# Side-chain substitutions in a minibinder against a Flavobacterium DUF695 protein

The site on this DUF695 domain-containing protein from Flavobacterium mixes exposed aromatic and aliphatic side chains with acidic ones. A binder has to cover the greasy surface without stranding the neighbouring carboxylates, which need either water or a polar partner.

Target sequence: MWFSKKHREPINPFSYHESGFSFNEEHINWNDIRRVIAFKEDLITVDCIYITIELETDEYFSIHEDTPWYDEFMKKLEENIQISQTWFSDVAFPPFERNETVIYDKSKITFNQ

Starting minibinder, 77 residues: QPNFYLSMYDLGTLEGLVYMFQKDVEEAEYLRENYDSLSDYDKAKLEYLEARIAKFQEFMAENPEEVAETVAEIEAQ

This is the structural model for those sequences.
């Protein structure tokens, strides 16, 4: 887990449902997601991947790759919406560039499958 | 106002960057040890981590006292 002796792991704010997920007190349906955008920010010394979820309501939120629950969140996202299969390489390379990439766009989904 | 960052470490601080670096080194070591069995995704991940590790190593070489002090503070926790 985290390696600090003093640190207690925070309570996981995500819960997952068939129709979507909840973050703290806010529920978001998978069908409410309009776009998912991945990019990197250069945080002084490191590249860090950020994932921005854009909703049909024009609201959005972001999570970055160092968030403790990031891997599970990305896995759930990939299981429930058609995230680009090459998204990671499209964002990760070349290093130290923003590489802003739309990795899901609801308006471009192929319907019959 | 909709941005949510749920990290145990603040990546805008040297402490947060040191924690990320330490995790990167551990993960990269695991991937290297298992290289022959890696998926294409995991090979790409290793390349990504190695670039990030190398960048932080440049920072450490340029700022050795600041990093050493931060590591000592982390270990004292």
């Amino acid at each position: 887990m985290w390696f600090s002796k003093k640190h207690r792991e925070p309570i996981n704010p995500f819960s997952y449902h068939e129709s979507g997920f909840s973050f703290n007190e806010e529920h978001i349906n998978w069908n409410d997601i309009r776009r998912v955008i991945a990019f990197k920010e250069d945080l002084i010394t490191v590249d860090c991947i950020y994932i921005t979820i854009e909703l049909e309501t024009d609201e959005y939120f972001s999570i970055h790759e160092d968030t403790p629950w990031y891997d599970e969140f990305m896995k759930k996202l990939e299981e429930n919406i058609q995230i680009s299969q090459t998204w990671f390489s499209d964002v990760a390379f070349p290093p130290f560039e923003r590489n802003e990439t739309v990795i899901y766009d609801k308006s471009k989904i192929t319907f019959n499958q | 106002q909709p941005n949510f960052y749920l990290s145990m470490y603040d990546l805008g601080t040297l402490e947060g960057l040191v924690y990320m670096f330490q995790k990167d080194v551990e993960e990269a070591e695991y991937l290297r040890e298992n290289y022959d069995s890696l998926s294409d995704y995991d090979k790409a991940k290793l390349e990504y981590l190695e670039a990030r590790i190398a960048k932080f190593q440049e920072f450490m070489a340029e700022n050795p006292e600041e990093v050493a002090e931060t590591v000592a503070e982390i270990e004292a926790q």

All structures and binding changes here are computed predictions, not measurements.

In the starting model, the binder's N-terminal loop runs alongside the target strand bearing Phe61 and Ser62. Helix 1 lies against target Val46 and Asp66, while helix 2 stretches from target Phe88 and Phe93 to Thr45. Each design is made from the best one so far, which I call the parent.

## Met20Phe/Arg52Gln

When Met20Phe/Arg52Gln is introduced into the parent, predicted binding is essentially unchanged. On helix 1, Phe20 still touches target Val46 and Asp66 but trades Cys48 for Glu65. On helix 2, Gln52 gives up the salt bridge to target Glu65, yet keeps the hydrogen bond to the Asp47 backbone and adds one to its side chain. That polar bonding may compensate for the lost charge. The parent stays.

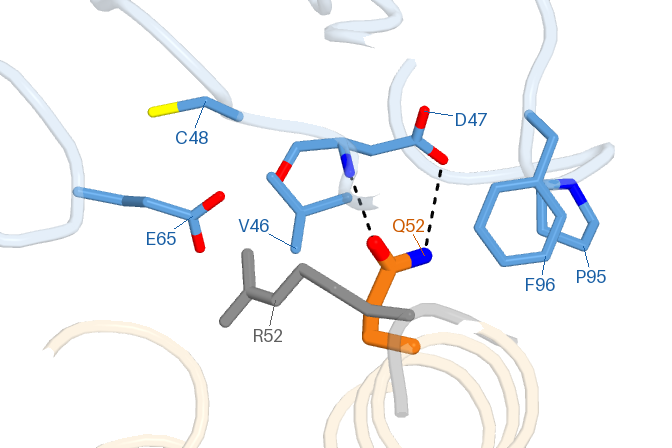
Arg52Gln, with the old side chain in gray, the new one in orange and target residues, including Val46, Asp47 and Glu65, in blue. In every panel, a dashed line is a polar contact in that particular model; some don't hold up in repeat predictions, and the text doesn't count them.

## Leu6Ile/Phe56Leu

Against the parent, Leu6Ile/Phe56Leu is predicted to make little difference. Binder residue 6 leaves target Phe23 and its hydrogen bond with Thr67 to rest against Pro13 and Trp69. On helix 2, residue 56 shifts from target Thr45 to Val46. Both substitutions seem to exchange one nonpolar contact for another, and neither is kept.

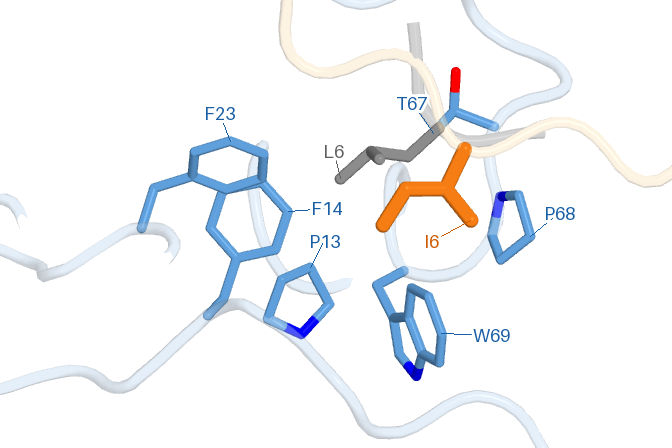
Leu6Ile among target Pro13, Phe23, Thr67 and Trp69.

## Tyr48Arg

With Tyr48Arg included, the binder is expected to underperform the parent. Tyr48, on helix 2, nestles among target Ile49, Phe88, Ala92 and Phe93 and hydrogen-bonds to Glu65. Arginine could in principle pair with that glutamate, but probably replaces the ring poorly in such hydrophobic surroundings. The variant cannot be placed reliably on the target, and tyrosine stays.

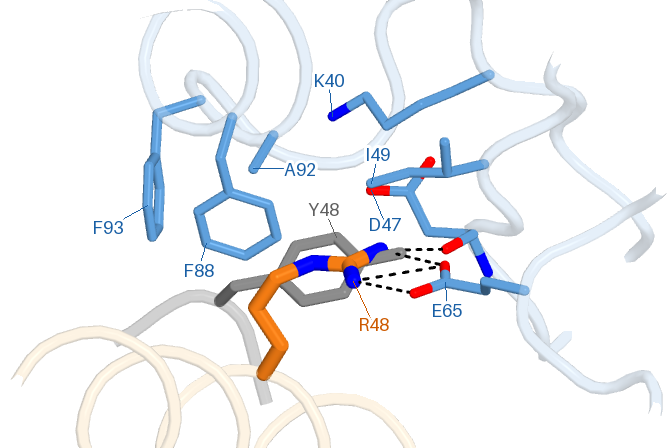
Tyr48Arg with target Ile49, Glu65, Phe88 and Phe93.

## Tyr9Ile/Ala44Tyr

When Tyr9Ile/Ala44Tyr goes into the parent, modelled binding is greatly weakened. The binder's loop residue Tyr9 only grazes target Trp2, Phe3 and Asp66, whereas Ala44 on helix 2 sits against target Phe88. A tyrosine may not fit where that methyl group does, but with no trustworthy structure and simultaneous changes, I cannot assign the loss. Both are dropped.

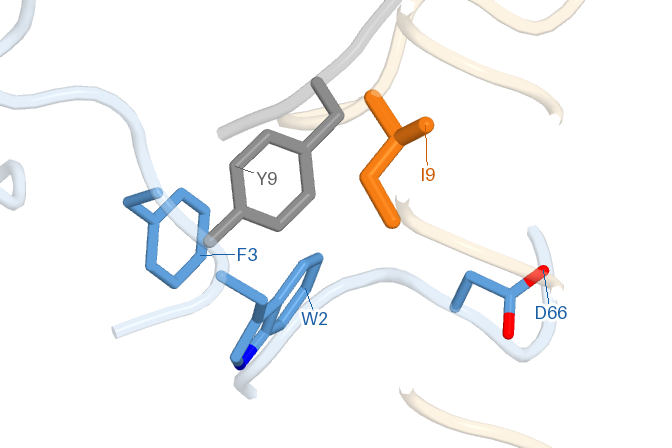
Tyr9Ile with target Trp2, Phe3 and Asp66.

## Glu47Asp

Glu47Asp is predicted to leave the binder level with the parent. The shorter acid on helix 2 still leans on target Phe93, although the binder's neighbouring Tyr48 loses touch with that ring. Side-chain length seems to matter little here, and the substitution is not carried forward.

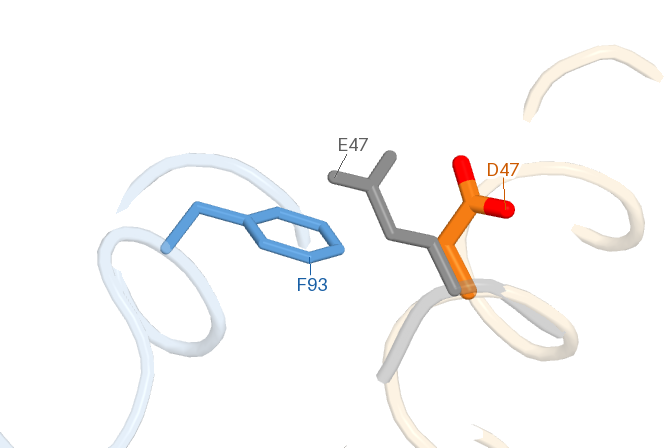
Glu47Asp beside target Phe93.

## Glu26Leu/Lys45Trp

Carrying Glu26Leu/Lys45Trp, the binder is expected to track the parent closely. Position 26 on helix 1 has no lasting contact with the target in either form. On helix 2, Trp45 lies against target Phe88 as lysine did, so the lysine's methylenes may already supply the useful packing. The parent is retained.

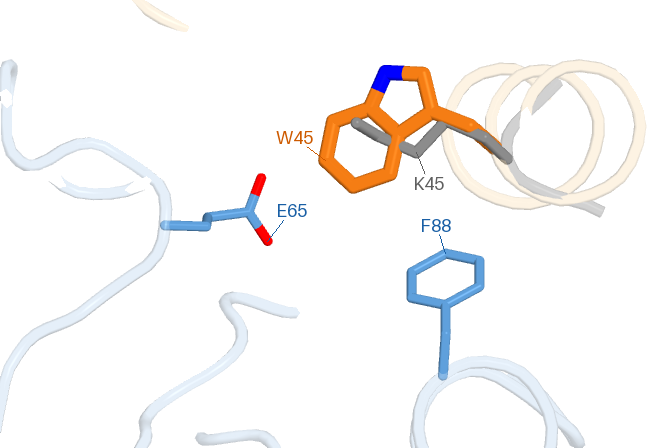
Lys45Trp with target Glu65 and Phe88.

## Met8Asn/Arg52Val

Introducing Met8Asn/Arg52Val weakens predicted binding. In the parent, loop residue Met8 touches target Trp2, Pro10 and Pro68, and Arg52 bonds to target Glu65 and the Asp47 backbone. Asparagine is much less hydrophobic than methionine, and valine has neither arginine's reach nor its hydrogen-bond donors. Either could be responsible, and the modelled complex is too uncertain to say. Neither is kept.

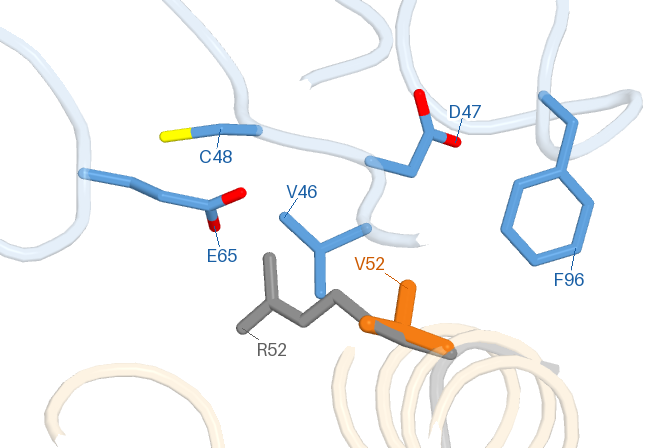
Arg52Val with target Val46, Asp47 and Glu65.

## Phe4Met

Against the parent, Phe4Met is predicted to bind about equally well. In the binder's loop, methionine preserves both the packing against target Phe23 and Phe61 and the main-chain hydrogen bond with Ser62. A flexible hydrophobe apparently serves as well as a ring, but Phe4 remains.

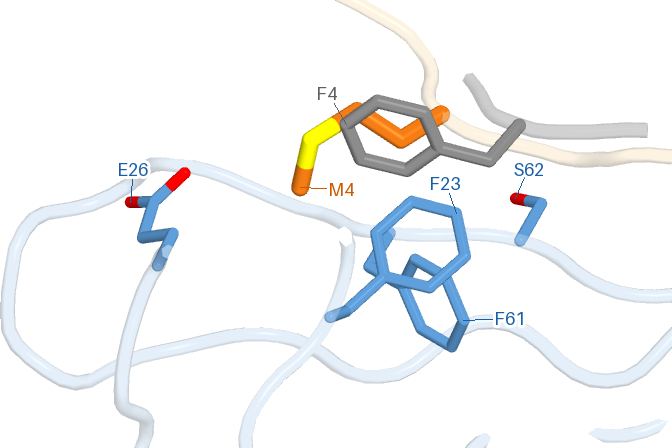
Phe4Met with target Phe23, Phe61 and Ser62.

## Arg52Tyr

With Arg52Tyr in place, the binder is expected to fall far short of the parent. No dependable binding mode emerges. Tyrosine cannot form the salt bridge to target Glu65, but the tolerated Gln52 design lacked it too. More likely, a rigid ring fits badly beside target Val46 and cannot reach the Asp47 backbone as a flexible polar chain can. Arg52 stays.

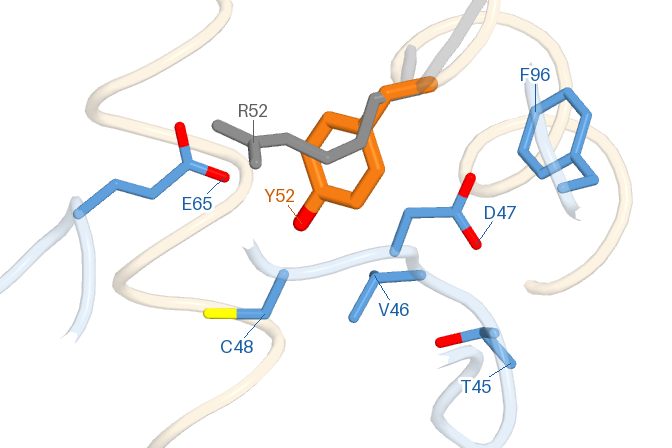
Arg52Tyr with target Val46, Asp47, Glu65 and Phe96.

## Tyr9Thr/Glu47Arg

When Tyr9Thr/Glu47Arg is introduced, predicted binding improves. Where the binder's Tyr9 made only glancing contacts, Thr9 packs against target His64 and hydrogen-bonds to it. Arg47 rests on target Phe93 as glutamate did, and its charge may suit this acidic site. The new hydrogen bond is the more visible explanation, though the substitutions are not separated. This design becomes the parent.

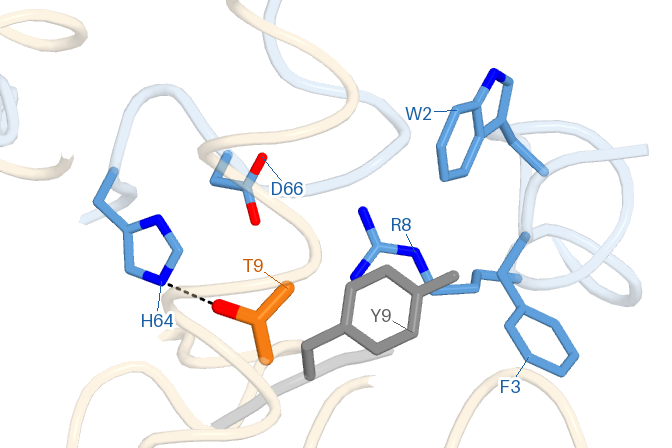
Tyr9Thr with target Trp2, Phe3, His64 and Asp66.

## Thr13Val/Tyr48Val

Against this parent, Thr13Val/Tyr48Val is predicted to give a far poorer binder. Loop residue Thr13 has no persistent target contact, so suspicion falls on binder position 48. Valine there is probably too short to span target Ile49, Phe88 and Phe93, and it has no hydroxyl for Glu65. The variant finds no convincing placement, and an effect of Val13 on the loop remains possible. Both are discarded.

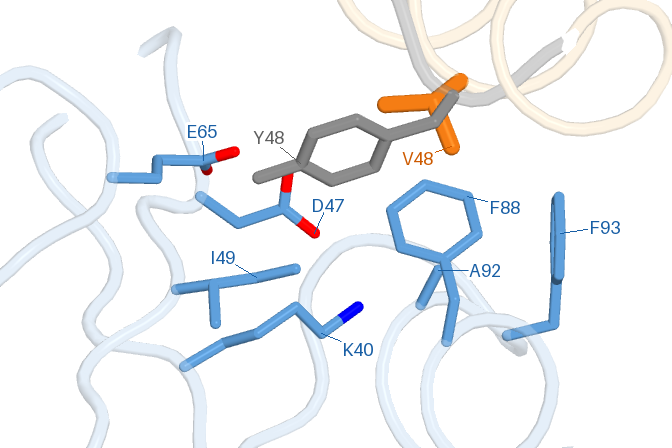
Tyr48Val with target Ile49, Glu65, Phe88 and Phe93.

## Gln1Asn/Tyr19Arg

With Gln1Asn/Tyr19Arg included, the binder is expected to outbind the parent. Asn1 just brushes target Glu59, whereas glutamine had no stable partner. On helix 1, Arg19 gives up the tyrosine's faint contact with target Phe3 and finds no steady replacement. These contacts do not explain the gain, though longer-range attraction to the target's acids is conceivable. Both substitutions pass into the new parent.

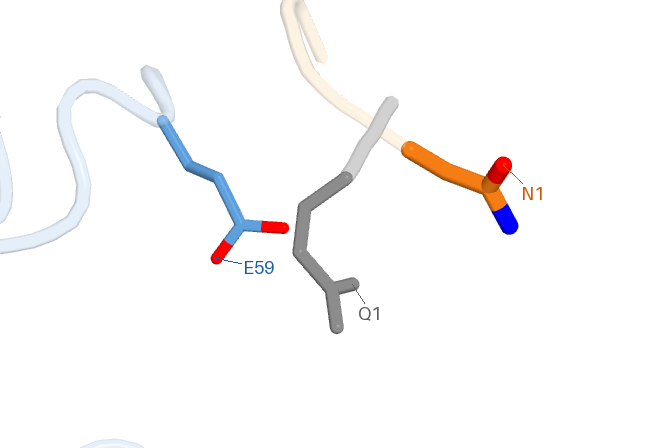
Gln1Asn near target Glu59.

## Phe4Val/Tyr48Asp

When Phe4Val/Tyr48Asp enters the parent, computed binding is weakened. Val4 keeps the main-chain hydrogen bonds to target Tyr60 and Ser62 and the packing against Phe61, though it no longer touches Glu26. Asp48 gains a salt bridge to target Lys40, but loses Ile49 and the Glu65 hydrogen bond, and brings negative charge close to Asp47 and Glu65. That repulsion and the lost ring are the likelier causes. The design is set aside.

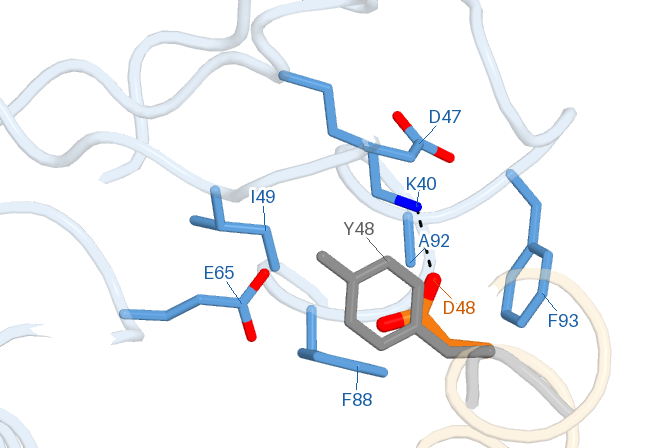
Tyr48Asp with target Lys40, Asp47, Ile49 and Glu65.

## Pro2Leu/Lys45Pro

Pro2Leu/Lys45Pro is predicted to make a poorer binder than the parent. Near the binder's N-terminus, Leu2 packs against target Glu26 and Glu59, where proline hardly made contact. Pro45 still meets target Phe88, but the binder's Tyr41, a turn away, loses that ring. Proline lacks the amide hydrogen a helix relies on, so it may distort helix 2. Neither substitution is adopted.

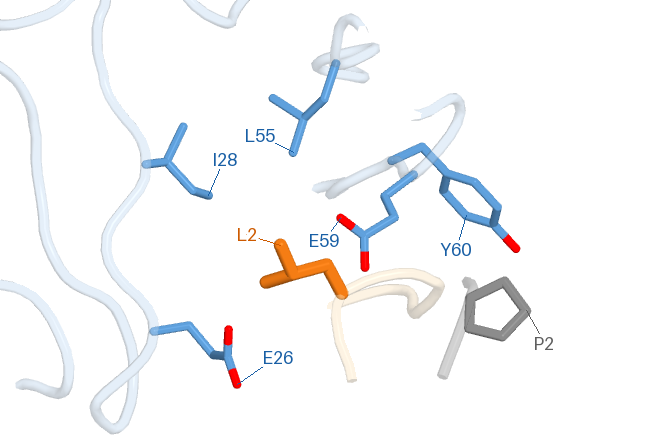
Pro2Leu with target Glu26, Glu59 and Tyr60, the old binder laid onto the new pose.

## Leu6Lys/Arg47Glu

With Leu6Lys/Arg47Glu, the binder is expected to stay close to the parent. Lys6 abandons the leucine's contacts with target Phe14, Phe23 and Thr67 and its main-chain bond to Ser62, at surprisingly little apparent cost. Glu47 still lies on target Phe93. Tolerance of this reversion hints that Thr9 mattered more in the earlier pair, although Lys6 confounds the comparison. The parent keeps Leu6 and Arg47.

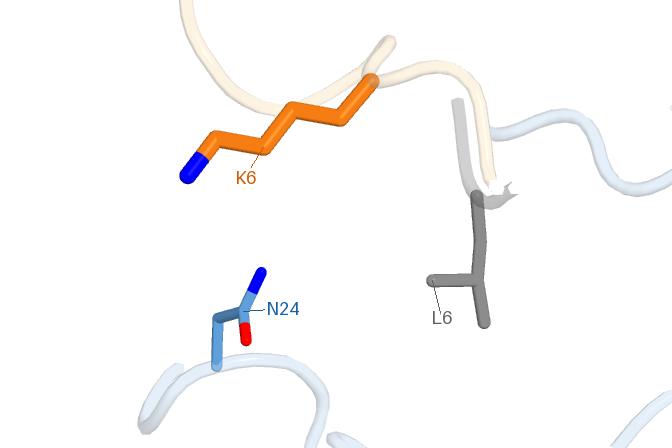
Leu6Lys with target Asn24, the old binder laid onto the new pose.

## Ala51Ile

When Ala51Ile is introduced into the parent, predicted binding is improved. Alanine at this helix 2 position reaches only target Pro95, while isoleucine also engages Phe93 and Phe96. The larger side chain presumably buries hydrophobic surface that the methyl group left uncovered. Here the gain belongs to a single substitution, and it is kept.

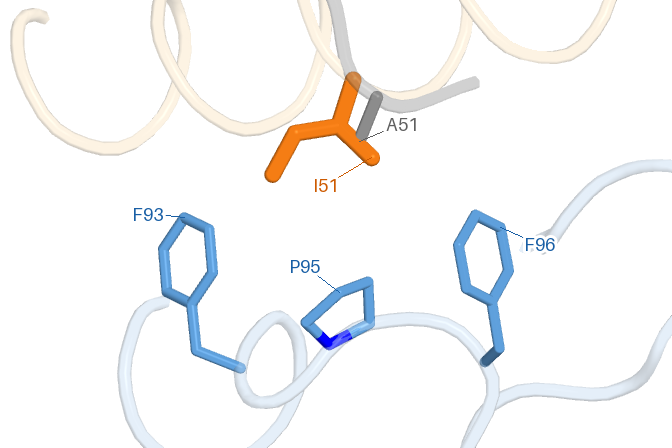
Ala51Ile with target Phe93, Pro95 and Phe96.

## Gln1Asn/Tyr9Thr/Tyr19Arg/Glu47Arg/Ala51Ile

The best design carries these five substitutions. It is predicted to bind far better than the starting minibinder, and its interface is modelled with confidence.

Final sequence: NPNFYLSMTDLGTLEGLVRMFQKDVEEAEYLRENYDSLSDYDKAKLRYLEIRIAKFQEFMAENPEEVAETVAEIEAQ

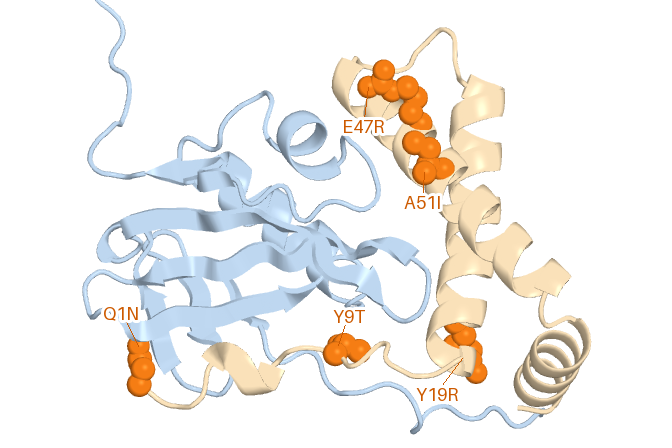
The whole final complex, with the target in pale blue, the binder in pale orange and the side chains that differ from the start as orange spheres.

## What this target wants from a binder

The predictions favor an interface built on helix 2. At its centre, binder Tyr48 offers a ring to the target's hydrophobic residues and a hydroxyl to Glu65, and every design replacing it fares worse. Position 51 favors a larger aliphatic side chain, isoleucine, against target Phe93, Pro95 and Phe96. Position 52 appears to need a flexible hydrogen-bond donor for the target's Asp47 backbone, with arginine also pairing with Glu65.

Around this core, binder Tyr41, Ala44 and Lys45 cover target Phe88, and binder Lys55, Phe56 and Phe59 cover target Thr45 and Val46. Binder Leu11 and Leu17 meet target Leu43, while binder Lys23 pairs with target Asp66. Positions 4, 6 and 47 seem more forgiving. Asn1, Thr9, Arg19 and Arg47 arrive in favorable pairs, so their individual worth is unresolved, and the Thr9 hydrogen bond is not among the final model's main contacts.

The predictions argue against charged or small residues at binder position 48, and against tyrosine, and probably valine, at 52. More tentatively, they disfavor bulk at 44 and proline at 45. Overall they favor an intact helix that fills the hydrophobic patch while offering polar partners to the acids beside it.